The target is a phage tail fiber assembly protein, or possibly one domain of it, with this sequence: MKDAEAEKLFRIREAEGTKNSLMQVAGEHIAPLQDAADLEIATEEETSLLEAWKKYRVLLNRVDTSTAPDIEWPIIPAL

The starting binder was a nanobody (VHH) of 113 residues: QVQLQESGGGLVQPGGSLRLSCAASGTIFLGLVAGWYRQAPGKERELVASIDHNDDTLYAESVEGRFTISRDNVKNTLYLQMNSLKPEDTAMYYCRDKGYNSWGQGTQVTVSS

Modelled complex:
């Protein structure tokens, strides 16, 4: 019990790391899809994936890590 | 159908070692953000160790220096090396993937006193 505050900070730190990590993953998937869309050569599949990843990143950005461990993480698109 | 499967649990004497494995199937990829959790009887499930997509790791204070999380992205497998085991480490151990918010069914670790 004497480390209850440290345990809460640990859970928040871990959640922040998770959010930051998944935001980076989303950015890496979005970048090439966005390039294809910008060059007007995206396939229908690439356009759908871009929308899914952007929606995922929007939802992920809204996650409030201060509510750890009671966080509902959005579901990542199919890899 | 089970998409995460833990193995490697068992009965071990204090001071002993065990290596847990978690194999993923289907769409789950353990190369994102994954971790090991444990739950002892009458207690809430707690984070033991996590690893992010850059291989940065975090450990609970109670296990730091004794446990090592690692993974093999080619085999899509997550590991927990547990050394210097104590009776307090007795728990059901679970693998988790935070991309798909998926949990395994658990593997029991029992450290006899």
């Amino acid at each position: 019990m004497k480390d209850a505050e440290a345990e809460k900070l640990f859970r928040i730190r871990e959640a922040e790391g998770t959010k930051n990590s998944l935001m980076q993953v989303a950015g890496e998937h979005i970048a090439p899809l966005q390039d294809a869309a910008d060059l007007e050569i995206a396939t229908e599949e690439e356009t759908s994936l871009l929308e899914a990843w952007k929606k995922y990143r929007v939802l992920l950005n809204r996650v409030d890590t201060s509510t750890a461990p009671d966080i509902e993480w959005p579901i990542i698109p199919a890899l | 159908q089970v998409q995460l499967q833990e193995s490697g649990g068992g009965l071990v004497q204090p001071g002993g070692s065990l290596r847990l494995s978690c194999a993923a199937s289907g769409t789950i990829f353990l190369g994102l953000v994954a971790g090991w959790y444990r739950q002892a009887p009458g207690k809430e499930r707690e984070l033991v160790a996590s690893i992010d997509h850059n291989d940065d790791t975090l450990y609970a204070e109670s296990v730091e220096g004794r446990f090592t999380i690692s993974r093999d992205n080619v085999k899509n497998t997550l590991y927990l090396q547990m050394n210097s085991l104590k009776p307090e480490d007795t728990a059901m151990y679970y693998c988790r993937d935070k991309g798909y918010n998926s949990w395994g069914q658990g593997t029991q670790v029992t450290v006899s006193s």

The site had a helical part, running from target Phe10 to Glu28, and a loop part, from Trp73 to Leu79. In the starting complex, the binder's CDR2 and nearby framework lay against the helical part, while CDR1 and CDR3 reached both parts. Residues are numbered sequentially along each chain, rather than by an antibody scheme.

All structures and binding effects here are model predictions, and experiments might show something different. Every substitution was in the binder, and each mutant was built on and compared with the baseline, meaning the best design up to that point.

The first mutant, K98Y in CDR3, gave a predicted gain. Binder Lys98 had formed a salt bridge with target Glu14, and had touched and hydrogen-bonded to Thr18. Tyr98 exchanged the salt bridge for a hydrogen bond and laid its ring against Glu14, Thr18 and Trp73. Elsewhere, binder Leu58 gained contact with target Arg13, while Tyr100 lost a hydrogen bond to the Pro77 backbone and Asn101 left Ile75. An exposed salt bridge is often worth little because water competes for both charges, so a ring that covered more surface and kept a polar tip was plausibly the better fit. K98Y entered the baseline.

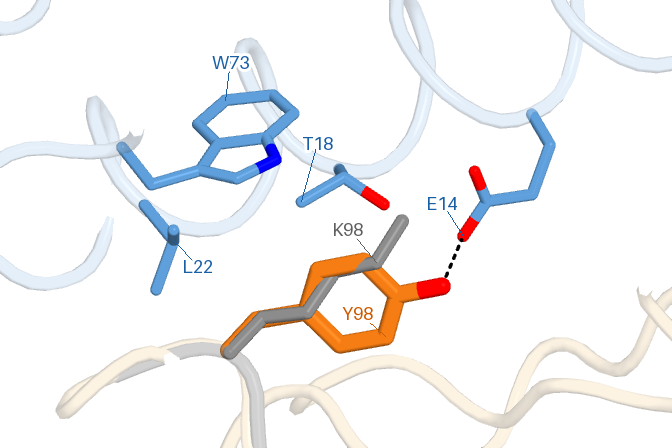
K98Y beside target Glu14, Thr18, Leu22 and Trp73, with the old side chain gray, the new one orange and target residues blue. Here and below, any dashes link polar atoms that lie close in one sampled model; the text counts only contacts that most of the models share.

With T27N in CDR1 and N54Y in CDR2, predicted binding was weaker. Binder position 27 made no lasting target contact as either residue. Asn54 had only grazed target Gln24, whereas Tyr54 rested against it and hydrogen-bonded to Glu28, and framework Tyr37 picked up target Arg11. However, binder His53 lost its side-chain contacts with Ser21 and its hydrogen bond to Gln24.

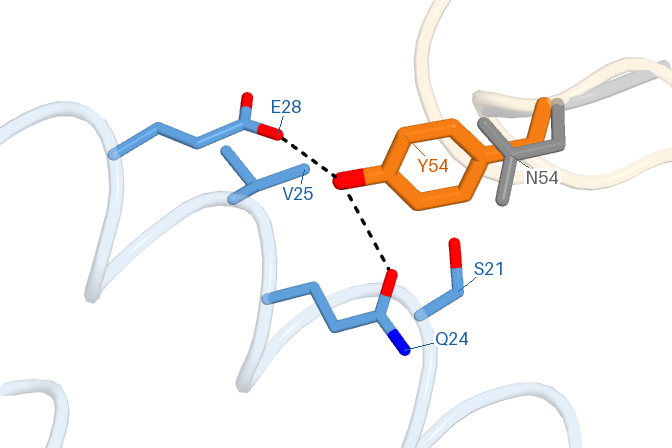
N54Y with target Ser21, Gln24, Val25 and Glu28.

N54Y alone also underperformed in silico, so the loss did not require T27N. Tyr54 touched target Ser21 and Gln24 and hydrogen-bonded to Gln24 and Glu28, yet binder His53 gave up the same interactions as before. The two neighbors appeared to compete for one patch of helix. A new side chain has to be judged by what it displaces as well as what it adds.

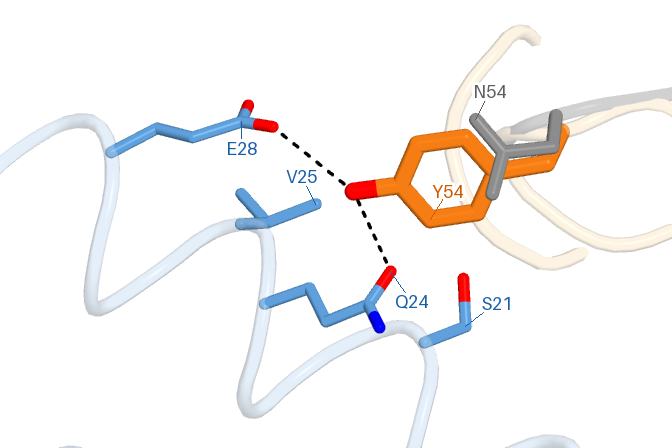
The single substitution N54Y near target Ser21, Gln24, Val25 and Glu28.

Y98N decreased predicted affinity. Binder Asn98 retained contact with target Thr18 but lost the tyrosine's interactions with Glu14 and Trp73, and Leu58 came away from Arg13. Asparagine can form hydrogen bonds, but it probably lacked the reach and surface that this position called for.

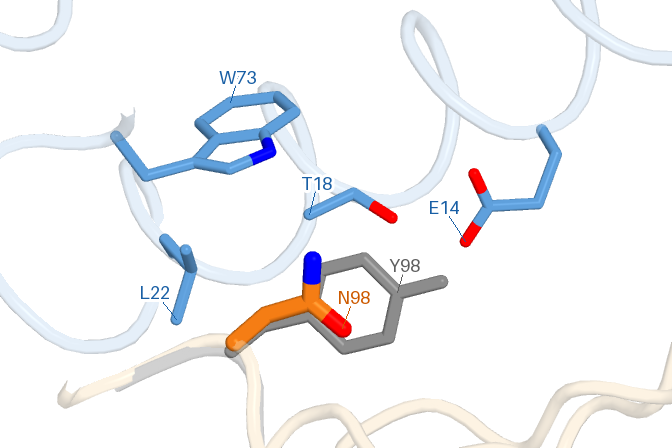
Y98N among target Glu14, Thr18, Leu22 and Trp73.

L58Y in CDR2 left predicted binding about the same. Binder Leu58 had lain against target Phe10, Arg13 and Glu14, whereas Tyr58 sat against Glu14 and Gly17. Binder Ser50 gained contact and a hydrogen bond with Glu14, and His53 bonded to the Ser21 backbone. The exchange seemed to be an even one, and the baseline kept leucine.

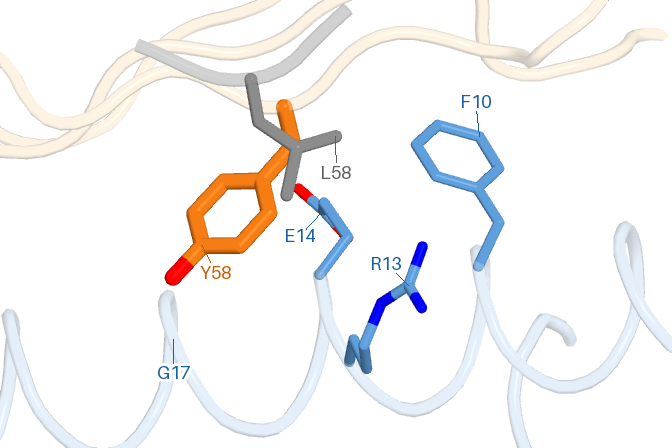
L58Y alongside target Phe10, Arg13, Glu14 and Gly17.

S50R, also in CDR2, produced no appreciable predicted change and was not retained. Binder Ser50 had scarcely reached target Glu14. Arg50 lay against that residue and hydrogen-bonded to its backbone and to Thr18, and binder Glu46 was no longer close to the like charge of target Glu7. No salt bridge formed, however, and the cost of taking arginine out of water may have offset the new contacts.

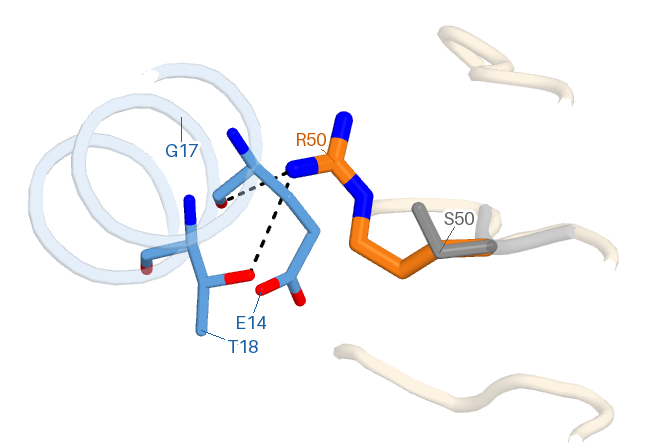
S50R next to target Glu14, Gly17 and Thr18.

Combining L58F with G99I in CDR3 caused a large predicted loss. The binder could no longer be placed reliably, so the new contacts were unknown. In the baseline, Leu58 had covered target Phe10, Arg13 and Glu14, and Gly99 had formed a backbone-to-backbone hydrogen bond with Ile76. Since position 58 had tolerated tyrosine, crowding by the branched Ile99 was the likelier cause, though neither substitution was isolated.

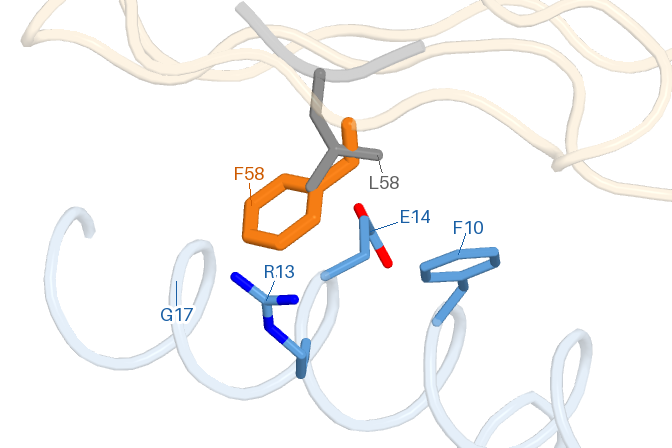
L58F with target Phe10, Arg13, Glu14 and Gly17.

The CDR1 pair L32Q and V33T underperformed badly in silico, leaving the binding geometry uncertain. Binder Leu32 had nestled against target Val25 and Leu79, and Val33 against Thr18 and Leu22. Both substitutions brought polar groups to a mostly hydrophobic surface, where they may have found no partners to replace water. Their separate effects could not be told apart.

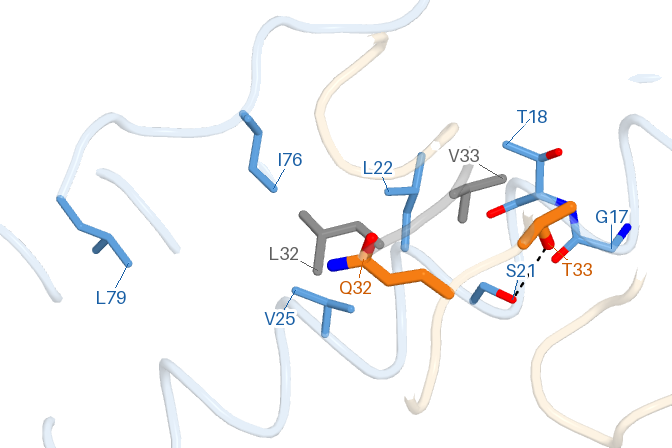
V33T and L32Q with target Gly17, Thr18, Ser21, Leu22, Val25, Ile76 and Leu79.

Predicted binding was far weaker for the triple mutant V33H, N54Y and L58D, which had no dependable modelled arrangement. Binder His33 put a larger, polar ring where valine had met target Thr18 and Leu22. Asp58 put a negative charge where leucine had met Phe10 and the acidic Glu14, and Tyr54 had already been unfavorable on this baseline. Any of these could have contributed.

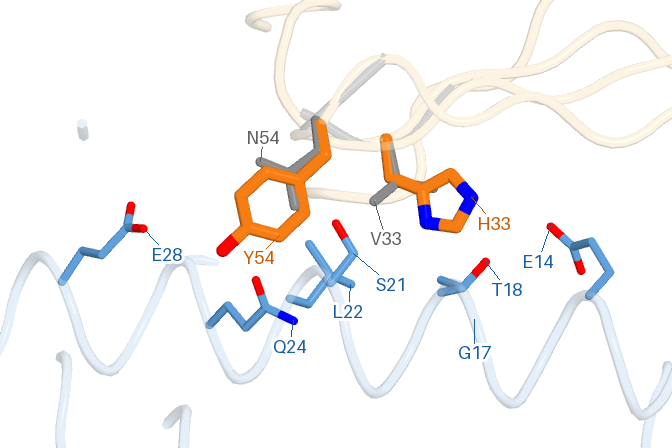
V33H and N54Y, superimposed on the earlier design's pose, with target Glu14, Gly17, Thr18, Ser21, Leu22, Gln24 and Glu28.

L32Y, H53G and N54H together brought a steep decrease in predicted affinity. No trustworthy complex emerged, so only the old contacts offered clues. Glycine removed the binder's His53 side chain, which had touched target Ser21, Gln24 and Val25 and hydrogen-bonded to the first two. Tyr32 added bulk near Val25 and Leu79, while His54 replaced a residue with little contact. The individual costs remained unresolved.

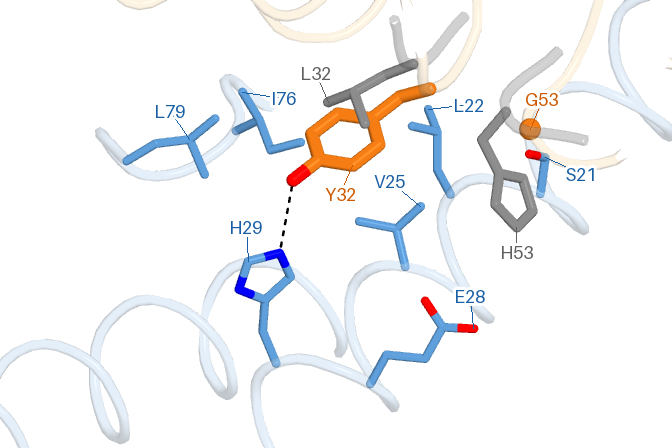
L32Y and H53G with target Ser21, Leu22, Val25, Glu28, His29, Ile76 and Leu79.

The mutant carrying S50Y and the CDR3 substitution Y100W performed on a par with the baseline in silico and was set aside. Binder Trp100 covered target Ile75 and Ile76, as tyrosine had. Tyr50, unlike serine, made close contacts and hydrogen bonds with both Glu14 and Thr18. Binder Tyr37 reached Arg11 and bonded to Glu14, and Arg96 formed a salt bridge with Glu14. Against this, Leu58 left Phe10 and Tyr98 left Trp73, so the added polar interactions may have merely compensated for lost hydrophobic ones.

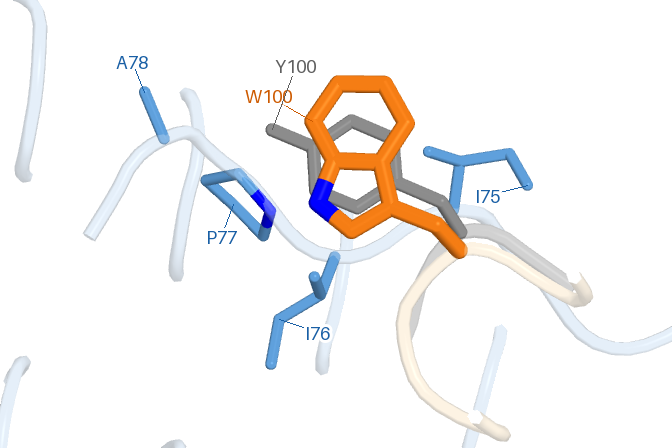
Y100W beside target Ile75, Ile76, Pro77 and Ala78.

G99W on its own led to a large predicted loss, and the binder's position became uncertain. The backbone hydrogen bond from binder Gly99 to target Ile76 had held the two chains close together. The largest side chain probably could not fit there without pushing them apart.

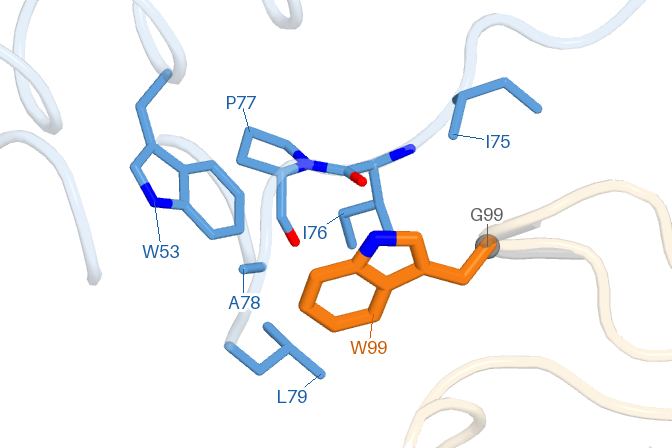
G99W, superimposed on the earlier design's pose, with target Trp53, Ile75, Ile76, Pro77, Ala78 and Leu79.

For V33L with Y100F, predicted affinity decreased sharply. Both substitutions look conservative, yet no convincing complex was obtained. Binder Leu33 may have been too long for the space valine filled against target Thr18 and Leu22. Phe100 kept a ring for Ile75 and Ile76 but lacked tyrosine's hydroxyl. The baseline contacts did not establish which change mattered.

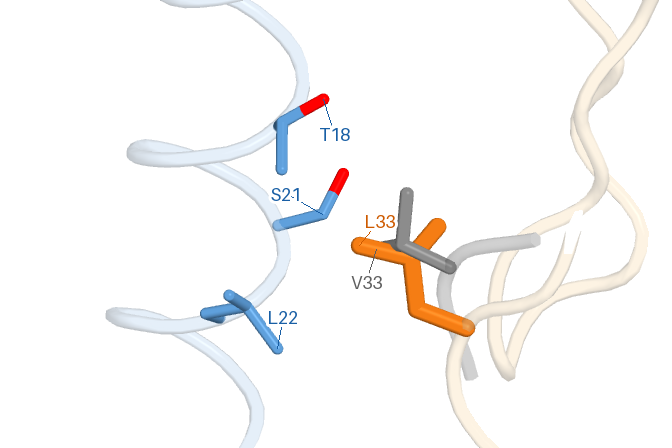
V33L near target Thr18, Ser21 and Leu22.

F29M in CDR1 combined with H53Q made predicted binding much weaker. Binder Phe29 had rested on target Leu79, whereas Met29 found no steady partner. Gln53 still touched Ser21 and Val25 and hydrogen-bonded to Gln24 and the Ser21 backbone, but no longer lay against Gln24. Binder Asp52 exchanged its packing against Ser21 for a hydrogen bond. Replacing two rings with flexible chains may have loosened the fit, although the modest contact changes did not fully explain so large a loss.

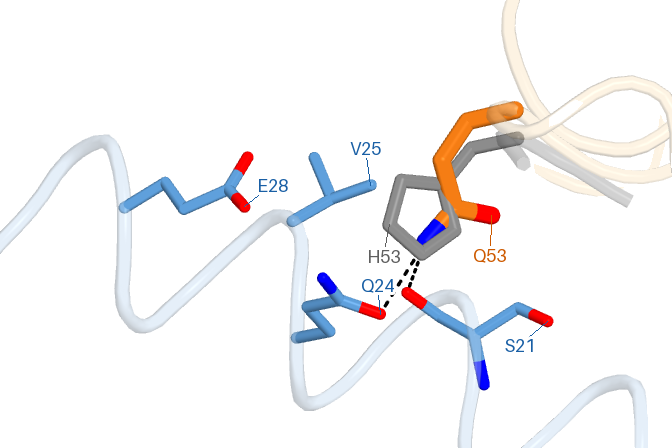
H53Q with target Ser21, Gln24, Val25 and Glu28.

Y100V underperformed by a wide margin in silico. Binder Val100 only brushed target Ile75 and Ile76, which tyrosine had covered, and a new contact between binder Ser50 and target Glu14 did not make up for it. Valine is hydrophobic, so the likely problem was size. Tryptophan had kept both isoleucine contacts, consistent with a need for a broad side chain.

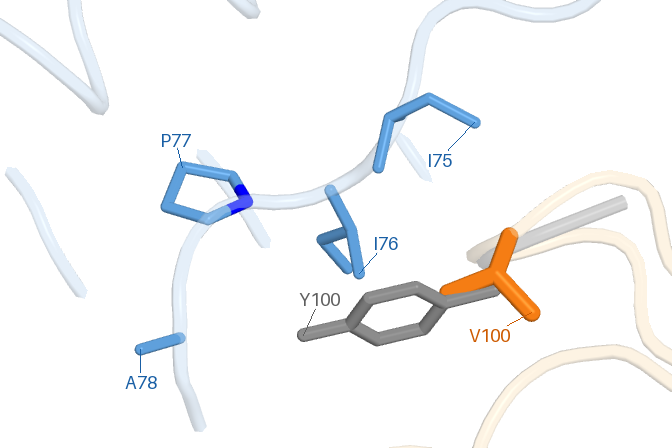
Y100V beside target Ile75, Ile76, Pro77 and Ala78.

A predicted loss followed from L58V together with R96T in CDR3. The shorter binder Val58 kept target Phe10 and Glu14 but no longer reached Arg13, and Thr96 lost arginine's faint contact with Trp73. Binder Ser50 gained a hydrogen bond to Glu14, while Tyr98 stopped lying against that residue. Thinner coverage of the helix was a plausible cause, but it could not be assigned to either substitution.

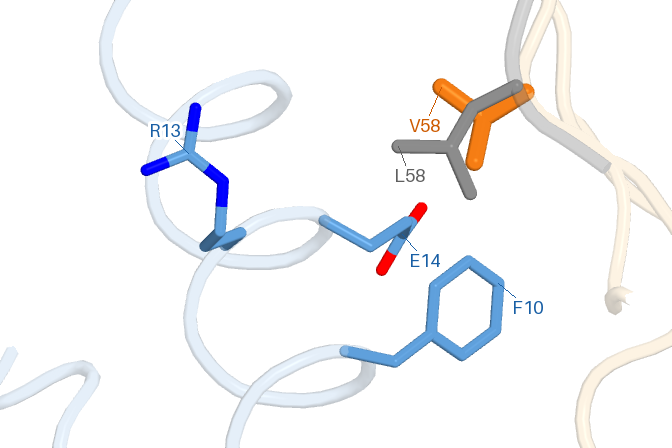
L58V with target Phe10, Arg13 and Glu14.

The pairing of T27N and H53Y outperformed the baseline in silico. Binder Tyr53 kept the backbone hydrogen bond to target Ser21 and the contacts with Gln24 and Val25. It gave up histidine's other interactions with Ser21 and the hydrogen bond to Gln24, but extended along the helix to touch and hydrogen-bond to Glu28. Asn27 just grazed Leu79, where threonine had made no steady contact. The longer ring looked the likelier source of the gain, although it was not tested alone. Both substitutions joined K98Y in the baseline.

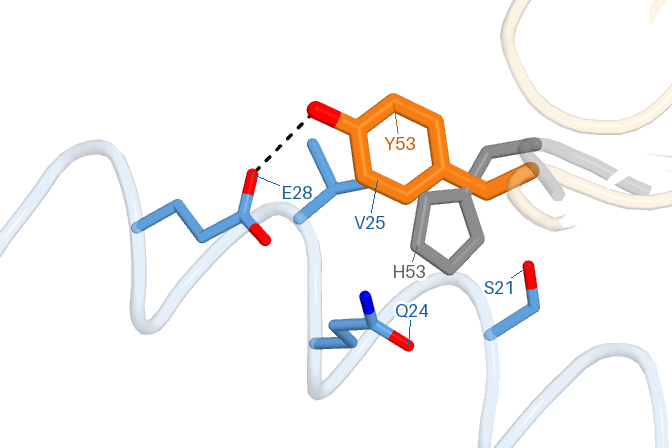
H53Y along target Ser21, Gln24, Val25 and Glu28.

On this new baseline, G99W again gave far weaker predicted binding. The complex could not be modelled with confidence once tryptophan replaced the binder glycine that bonded to the backbone of target Ile76. The changes in CDR1 and CDR2 had apparently done nothing to make room for it.

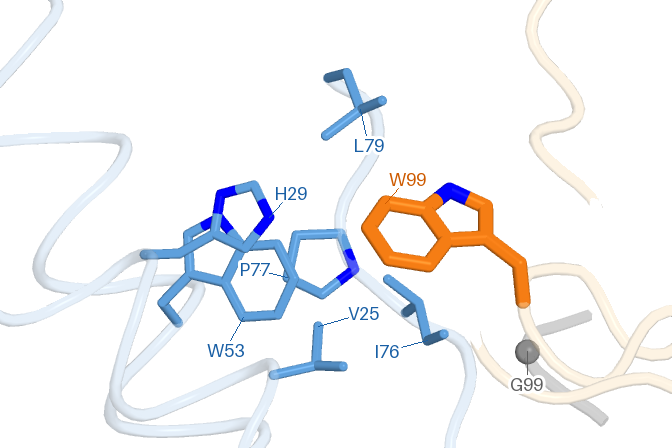
G99W with target Val25, His29, Trp53, Ile76, Pro77 and Leu79.

Predicted affinity increased with N54Y, L58Y and G99P together. Binder Pro99 preserved the backbone hydrogen bond to target Ile76 and added contacts with Leu22 and Ile76. Its compact ring may have fitted where bulkier residues had not, and may also have stiffened CDR3. Tyr54 kept asparagine's hydrogen bond to Gln24 and rested against that residue too, while Tyr58 held Arg13 and Glu14 but released Phe10. Binder Ser50 engaged Glu14 and Tyr53 gained contact with Ser21, whereas Asp52 left Ser21 and Asn101 left Trp73.

Unlike the earlier single N54Y mutant, this one took no contacts from position 53, suggesting that Tyr54 suited a tyrosine neighbor better than a histidine. No substitution could be credited alone, and all three were carried forward.

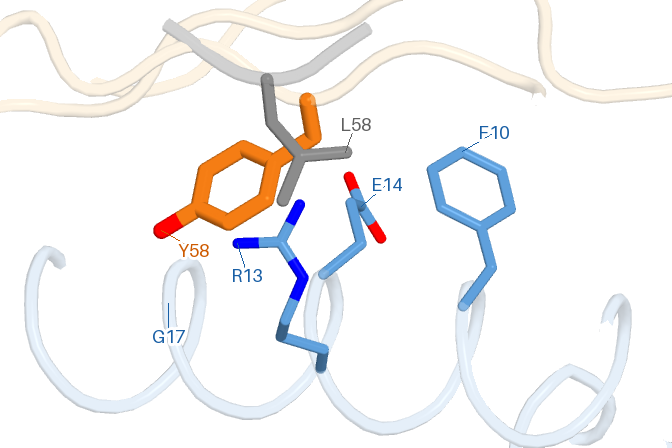
L58Y against target Phe10, Arg13, Glu14 and Gly17.

That mutant was the best design overall, with a confidently modelled interface and a large predicted gain over the start. It carried T27N, H53Y, N54Y, L58Y, K98Y and G99P: QVQLQESGGGLVQPGGSLRLSCAASGNIFLGLVAGWYRQAPGKERELVASIDYYDDTYYAESVEGRFTISRDNVKNTLYLQMNSLKPEDTAMYYCRDYPYNSWGQGTQVTVSS

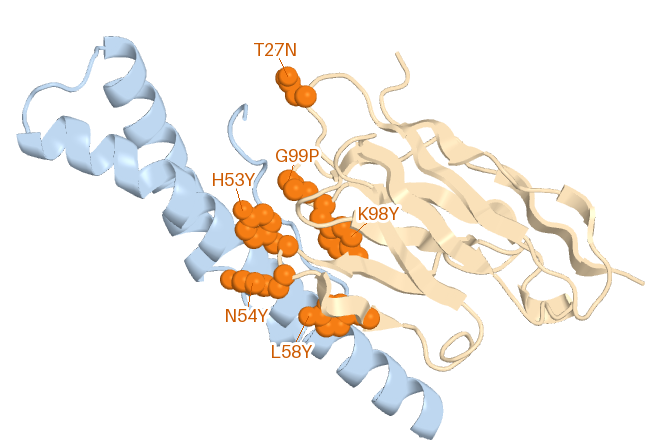
The whole final complex, with the target pale blue, the binder pale orange and the side chains that differ from the start as orange spheres.

Along this target's helical surface, the predictions favored broad side chains with polar tips. Tyrosine at binder position 98 covered and hydrogen-bonded to target Glu14, and did better than lysine or asparagine. Tyrosine at 53 spanned target Ser21 to Glu28. Tyrosine at 54 appeared in a gain only alongside Tyr53, while position 58 accepted leucine or tyrosine. Larger residues at 50 added hydrogen bonds without a predicted benefit.

At the hydrophobic patches, the favored designs kept binder Leu32 against target Val25 and Leu79, Val33 against Thr18 and Leu22, and framework Leu47 and Ala60 against Phe10. The target loop called for a large aromatic at binder position 100 to cover Ile75 and Ile76, and for a compact glycine or proline at 99 that preserved the backbone bond to Ile76.

The predictions argued most directly against great bulk at 99, short side chains at 98 or 100, and Tyr54 beside His53. They also discouraged polar or larger residues at 32 and 33 and the removal of the rings at 29 and 53, though that evidence came only from combined substitutions.